The target, a putative PIN-family toxin from a toxin-antitoxin system of Dactylococcopsis salina: MLLTKRLEKTVPKIVLDTNILISSLISKKSFPYLLYQGWRRKEFTLITSEEQLQELKQVLQYPKLRKFINQDEARILVSALQDFTVTVADLPEVNYSKDSDDNLIIATAIAGKADLIVTGDKGDLLILKTVENISIVTASDAVSIIGIEKTDTNLS

The starting design, a 69-residue minibinder: QQRDEEREARLEEKLREFKEAEREYEEALARRRESGSGSEESARELREAKKRMDEAFEEYYDAFSEFLR

Predicted starting complex, target first:
Amino acid sequence: MLLTKRLEKTVPKIVLDTNILISSLISKKSFPYLLYQGWRRKEFTLITSEEQLQELKQVLQYPKLRKFINQDEARILVSALQDFTVTVADLPEVNYSKDSDDNLIIATAIAGKADLIVTGDKGDLLILKTVENISIVTASDAVSIIGIEKTDTNLS
Amino acid sequence: QQRDEEREARLEEKLREFKEAEREYEEALARRRESGSGSEESARELREAKKRMDEAFEEYYDAFSEFLR
Repeated sequence: MLLTKRLEKTVPKIVLDTNILISSLISKKSFPYLLYQGWRRKEFTLITSEEQLQELKQVLQYPKLRKFINQDEARILVSALQDFTVTVADLPEVNYSKDSDDNLIIATAIAGKADLIVTGDKGDLLILKTVENISIVTASDAVSIIGIEKTDTNLS
Repeated sequence: QQRDEEREARLEEKLREFKEAEREYEEALARRRESGSGSEESARELREAKKRMDEAFEEYYDAFSEFLR
């Protein structure tokens, strides 16, 4: 009872859009990379959907990404997402954007009751600010909101 | 094709600009911690650096999205 209640209160639920996940592989000092590392340290719950995972797998196989991305690290990312995320199903139909990939991210967040969507898409996603009480934020805002720096691990 | 080369070059330029803005943000954060977080000037510098970094990331993200198409 006490342990269950404490675990539930300390971990925000977050969707990282597909390009944020890929960007974590491109630059190892970026805010997307810090989010990836924070997730691996269990500082937040990452919400995904099978549809998002399939999109990610397809994009990571694109030959022109090879100069930017280590393929072993890409395989590790996909394996970690398959094993350690909360994967939601039965996505709602949403029409917030002309881009079906944006709508997939929003639908995933709604189905998973996420607290945050993390994206760099100013034109289609960040401009919305909030969808169904889910805040849409930049990677740098997400790092700050979660407290991914050093101090949040010493007292938990 | 030449369009692909232009998209790749834009991505590399925006990635470089984002990394520079990120470094500037980290320097502003370090200066604020050294000053004990009491200065209005250091607080404003940090907010401005964060805004520039977020804008640079948005431009990188746009270039990356175009590169993938």

The binder met the site with two helices. The first ran from target Lys67 and Phe68 past Ile26 to Ser30 and Phe31. The second laid its aromatic residues Phe57, Tyr60, Tyr61 and Phe64 along the target stretch from Asp17 to Ile26, and ended with Phe67 and Leu68 against target Leu65. All structures here were computed, and every verdict on binding is a prediction from a modeled interface, not a measurement.

Round 1 made E12R, and the mutant was predicted to bind about as well as the starting design, which remained the incumbent. Binder Glu12 had formed a salt bridge with target Lys67 and rested against Phe68. Arginine lost the bridge but kept the packing, suggesting that this charge pair contributed little.

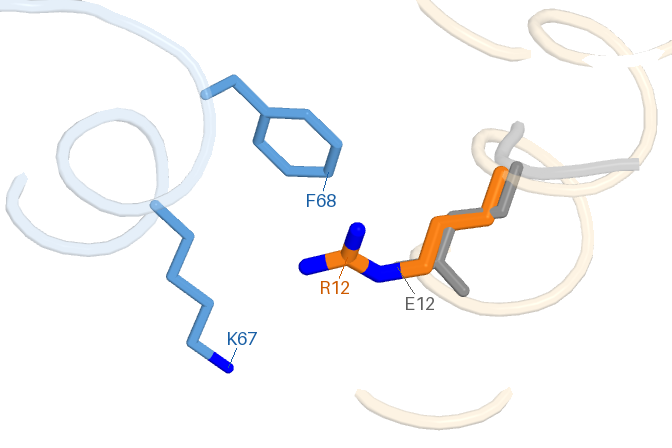
E12R beside target Lys67 and Phe68, with the old side chain in gray, the new one in orange and target residues in blue. In every panel, a dashed line is a polar contact in that particular model; some don't hold up in repeat predictions, and the text doesn't count them.

Round 2 combined K19E and F64L, and the variant gained greatly in predicted affinity, becoming the incumbent. Binder Lys19 had only grazed target Ser27, whereas glutamate, a good acceptor, formed a hydrogen bond with it. On the second helix, Phe64 had touched target Asn19, Ile22, Ile26 and Leu65, and the smaller leucine kept Asn19 and Ile26. The new bond or an easier fit for leucine could explain the gain, but the edits were never separated.

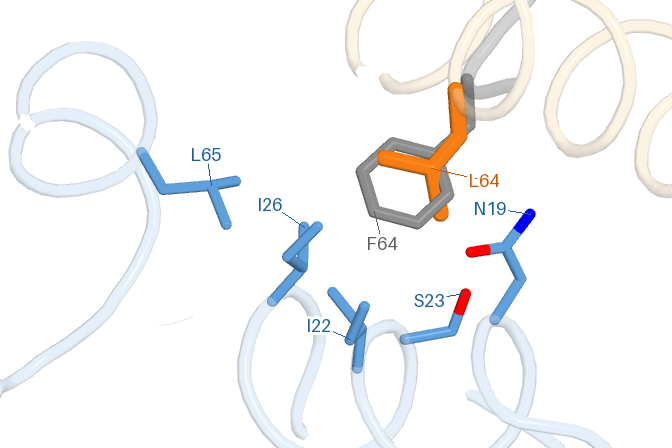
F64L among target Asn19, Ile22, Ile26 and Leu65.

In round 3, modeled binding after E22T was better than the incumbent's, and the edit was kept. Binder Glu22 had lain against target Lys29 and Ser30 and paired with Lys150, while the short, neutral threonine merely brushed Lys29. These reduced contacts did not explain the improvement.

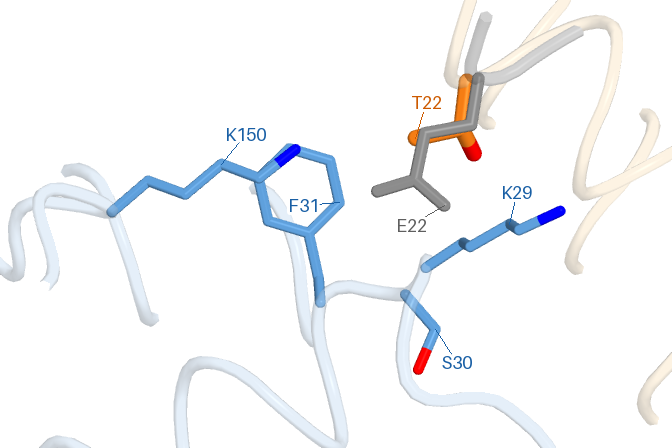
E22T near target Lys29, Ser30, Phe31 and Lys150.

The Y61F variant of round 4 looked, in the model, neither better nor worse than the incumbent and was set aside. Removing the hydroxyl cost hydrogen bonds to target Asp17 and Thr119, and binder Leu68 also lost touch with target Tyr62. The ring still sat against target Asp17, Asn19, Ile20, Gly120 and Asp121, so its packing probably mattered more than the hydroxyl.

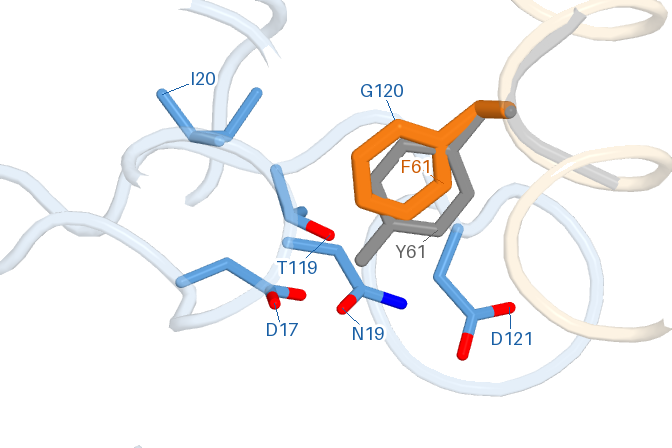
Y61F among target Asp17, Asn19, Ile20, Thr119, Gly120 and Asp121.

Round 5 paired E12R with M53Q, and predicted binding paralleled the incumbent's, so neither was kept. Arg12 again gave up the bridge to target Lys67. On the binder's second helix, Gln53 leaned on target Phe31 as the similarly sized methionine had. Nearby, binder Phe18 and Phe57 replaced Tyr25 against that ring, and binder Lys50 traded its salt bridge with target Asp141 for a hydrogen bond to Ser140.

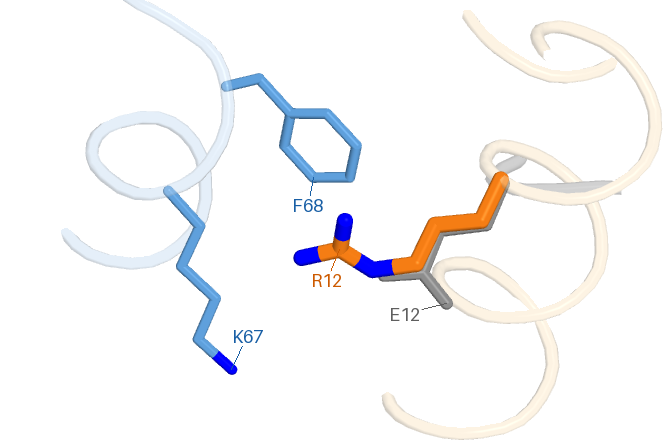
E12R next to target Lys67 and Phe68.

For the binder carrying L29E and M53Q in round 6, computed association was on par with the incumbent, which stood. Binder Leu29 had made no lasting contact, and glutamate only just reached target Lys150. The rearrangement around Gln53 recurred, and in both rounds binder Asp54 no longer sat near the like charge of target Asp141. Gains and losses may have canceled.

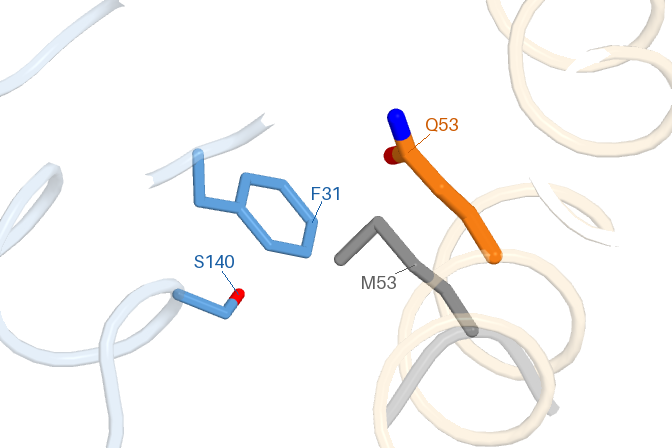
M53Q beside target Phe31 and Ser140.

Round 7 tried L29E alone, and the mutant was expected to bind much as the incumbent did. Neither side chain held on to the target from this first-helix position. Small shifts elsewhere, including binder Leu64 reaching target Ile22, brought no evident benefit, and the edit was dropped.

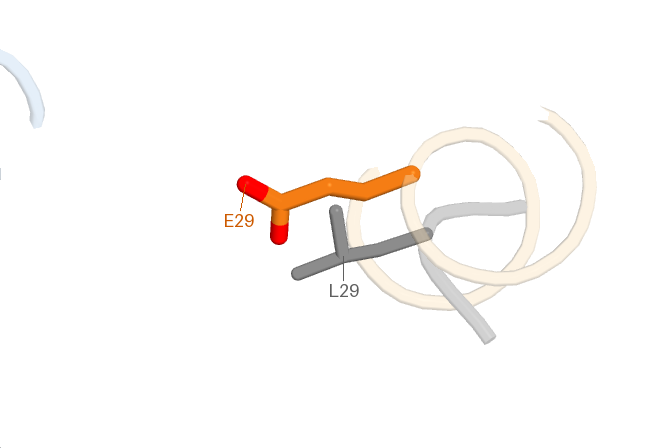
L29E, with no target residue close enough to draw.

In round 8, the variant with R3E and M53Q kept its predicted affinity without displacing the incumbent. Binder position 3 made no stable contact with either charge. Gln53 stayed on target Phe31, and binder Lys50 again switched from target Asp141 to Ser140, apparently an even exchange.

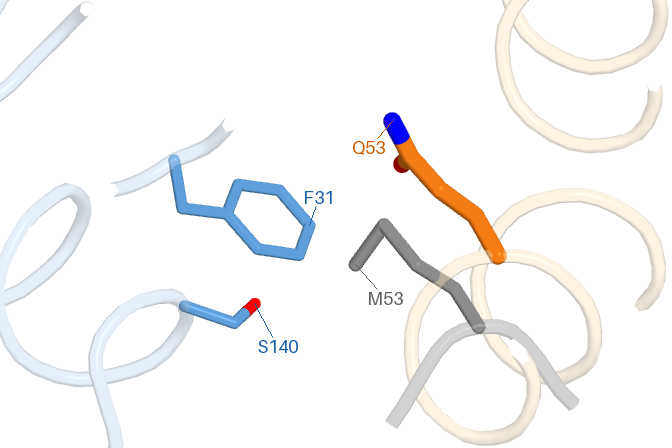
M53Q with target Phe31 and Ser140.

In round 9, modeled binding after L68I and R69I was worse than the incumbent's, and both were discarded. Binder Leu68 had nestled against target Val59, Tyr62 and Leu65. Isoleucine, which branches closer to the backbone, kept Val59 and found Ile22 but lost the others. At the binder's terminus, Ile69 lost arginine's faint contact with target Lys64. A poorer shape match at 68 is plausible, although either edit could have been responsible.

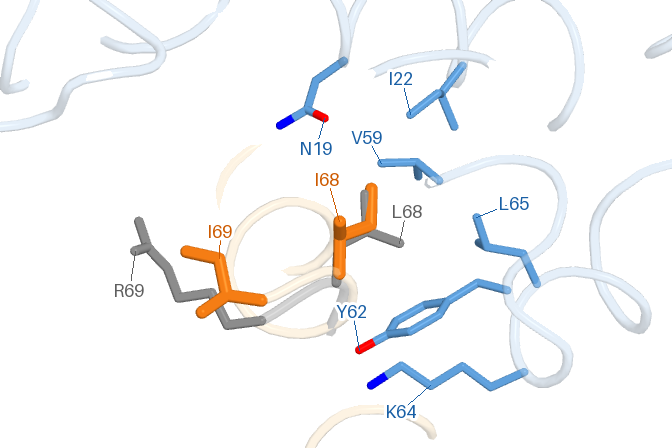
L68I and R69I near target Ile22, Val59, Tyr62, Lys64 and Leu65.

Round 10 brought F18H and L64T, and the variant looked like a worse binder in the model, leaving the incumbent in place. Binder His18 touched target Ser30 as phenylalanine had. Thr64, however, only skimmed target Ile22 and Ile26, where leucine had packed against Asn19 and Ile26. Threonine may be too small and polar for this largely hydrophobic patch, though the histidine could also have contributed.

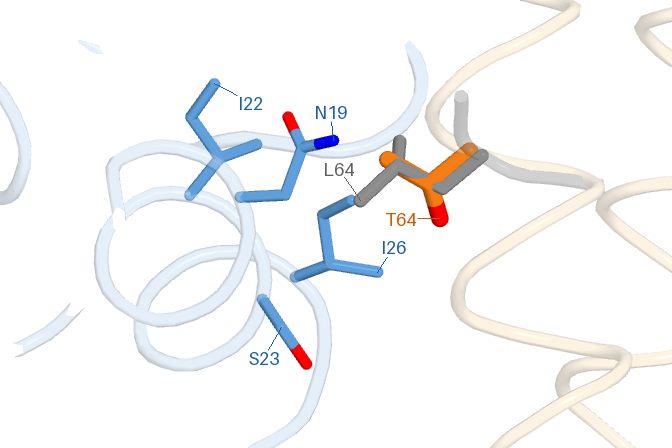
L64T among target Asn19, Ile22, Ser23 and Ile26.

Round 11 introduced F18M and E26I, and the variant's predicted binding outperformed the incumbent's, so both were carried forward. Binder Met18 preserved the contact with target Ser30. Farther along the first helix, Glu26 had formed a salt bridge with target Lys150. Isoleucine gave that up but still lay against the lysine and also reached Leu155, while binder Met53 gained contact with target Ser140. The added hydrophobic packing is a likely contributor, but neither edit was tested alone.

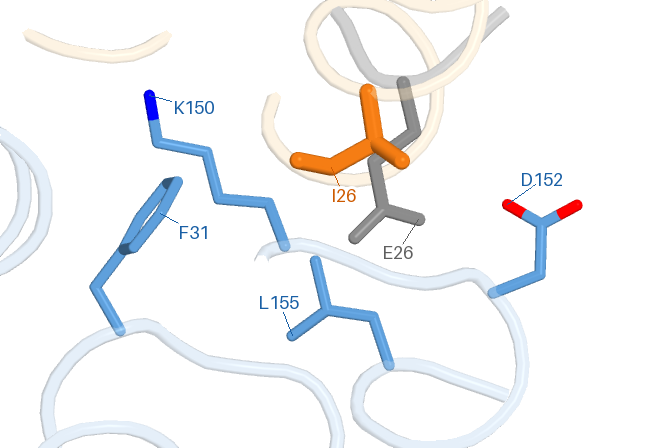
E26I near target Phe31, Lys150, Asp152 and Leu155.

For the binder carrying D4E and Y25W in round 12, computed association was disfavored relative to the new incumbent, and the pair was rejected. Either acid at binder position 4 scarcely reached target Lys64. Binder Trp25 kept tyrosine's contact with target Phe31 and extended to Val143 and Glu149. The broader contact did not account for the loss, though the bulkier ring may have fitted awkwardly.

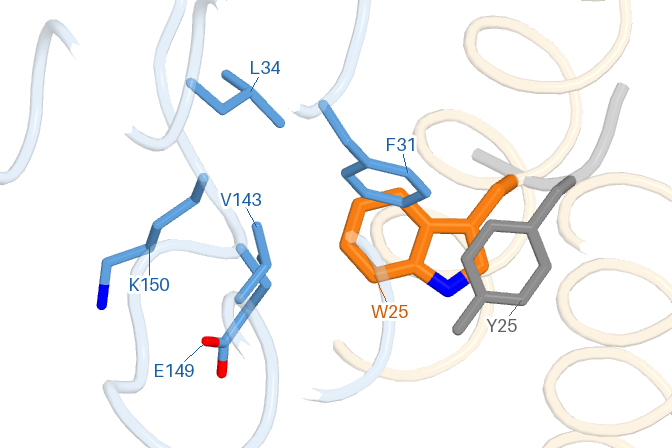
Y25W among target Phe31, Leu34, Val143, Glu149 and Lys150.

Round 13 made K50R and Y61F, and the mutant was expected to bind about as the incumbent did, so it was not adopted. Binder Arg50 retained the salt bridge with target Asp141 and added a hydrogen bond to Ser140, but approached the positive Lys150, perhaps offsetting any gain. Binder Phe61 lost target Asp17 while keeping its other packing, again suggesting a dispensable hydroxyl.

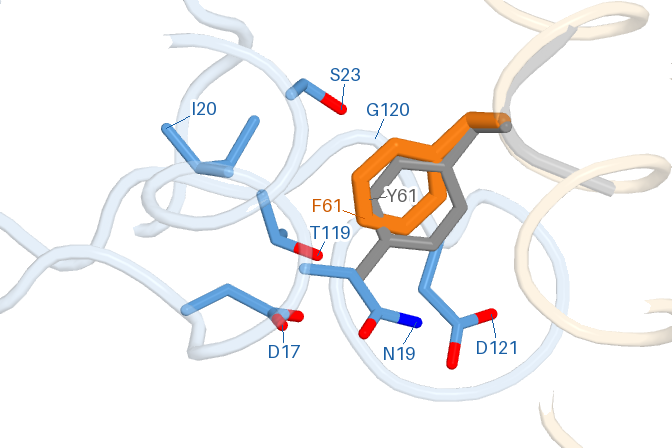
Y61F beside target Asp17, Asn19, Ile20, Gly120 and Asp121.

Round 14 returned to E12R alone, and the variant held its predicted affinity, leaving the incumbent unchanged. Contact with target Phe68 survived and the bridge to Lys67 did not. Binder Glu8 also paired with that lysine in the incumbent, which may have made Glu12's charge redundant.

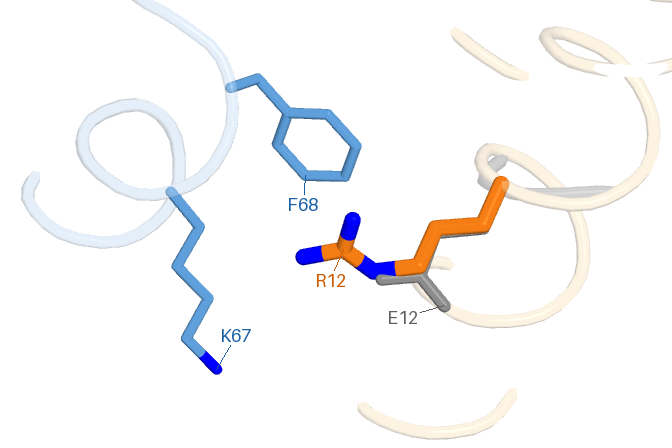
E12R with target Lys67 and Phe68.

In round 15, modeled binding after E12R and R23A was on par with the incumbent's, and neither was retained. Arg12 behaved as before. Binder position 23 had no persistent target contact as arginine or alanine, consistent with its tolerating the loss of a long, charged side chain.

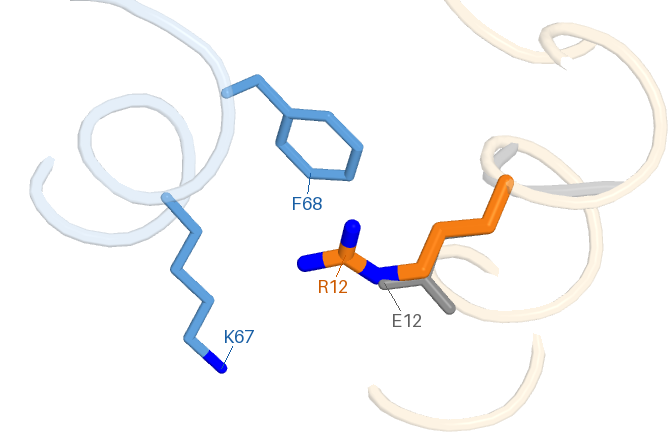
E12R alongside target Lys67 and Phe68.

The variant with R32W and M53Q in round 16 looked like neither a stronger nor a weaker binder in the model, and the incumbent stayed. Binder position 32 did not engage the target with either residue. Gln53 remained on target Phe31 and turned methionine's packing against Ser140 into a hydrogen bond, while binder Phe67 lost contact with target Leu65.

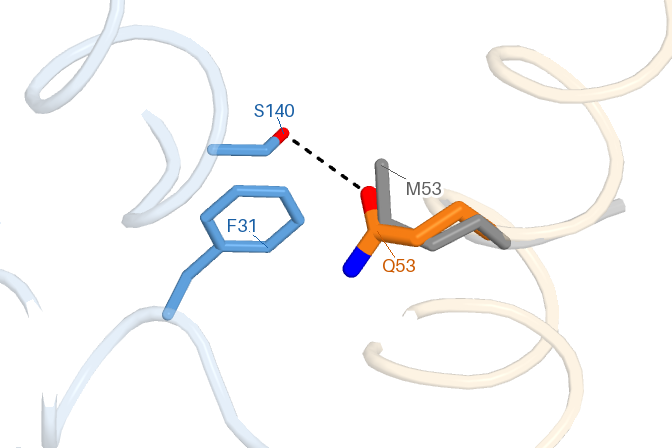
M53Q next to target Phe31 and Ser140.

Round 17 made E40P, whose predicted binding paralleled the incumbent's, and it was not kept. Neither residue made steady contact with the target. Proline often disrupts helices, but position 40 lay near the start of the binder's second helix, where it is probably easier to accommodate.

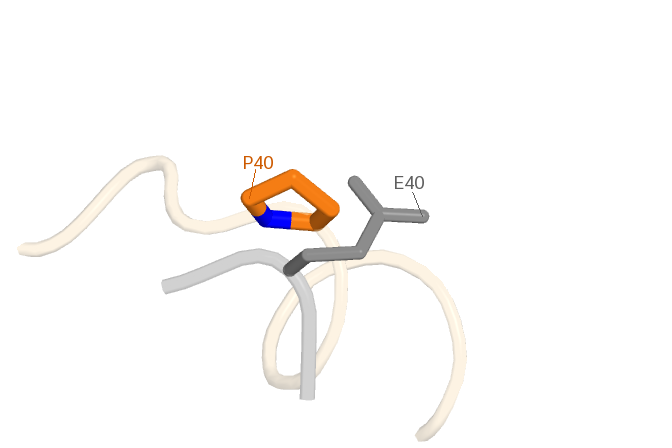
E40P, with no target residue near enough to show.

The best design was the incumbent from round 11, which carried F18M, K19E, E22T, E26I and F64L. It had a confidently modeled interface and was predicted to bind far better than the start.

Its sequence: QQRDEEREARLEEKLREMEEATREYIEALARRRESGSGSEESARELREAKKRMDEAFEEYYDALSEFLR

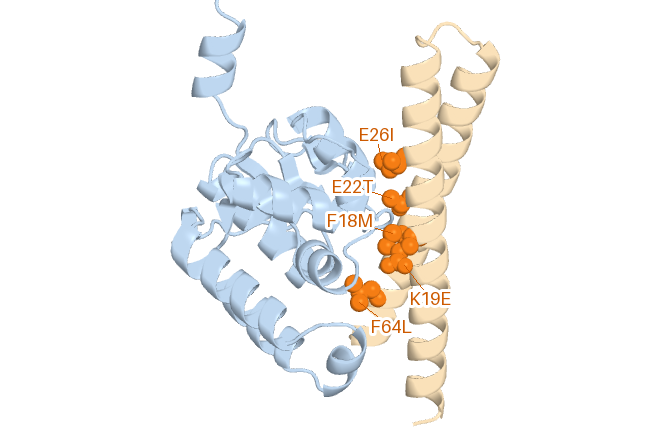
The whole final complex, with the target in pale blue, the binder in pale orange and the side chains changed from the start as orange spheres.

Against this target, the predictions favored well-fitted packing over several of the available salt bridges. On the binder's second helix, that meant an aromatic ring at 61 against target Ile20 and Gly120, leucine at 64 against Asn19 and Ile26, and leucine at 68 against Val59 and Leu65. Binder Phe57, Tyr60 and Phe67 also lined the interface but were never varied. On the first helix, the favored designs had an acceptor at 19 for target Ser27, a small neutral threonine at 22 that ultimately lay against target Phe31 and Leu155, and a hydrophobic residue at 26 reaching target Leu155. Of these gains, only that of Thr22 was isolated.

The predictions were largely indifferent to the charge at binder position 12, to methionine or glutamine at 53, and to the edits tried away from the interface. They argued against a small polar residue at 64, isoleucine at 68 and tryptophan at 25, with the caution that each was tested only alongside a second edit.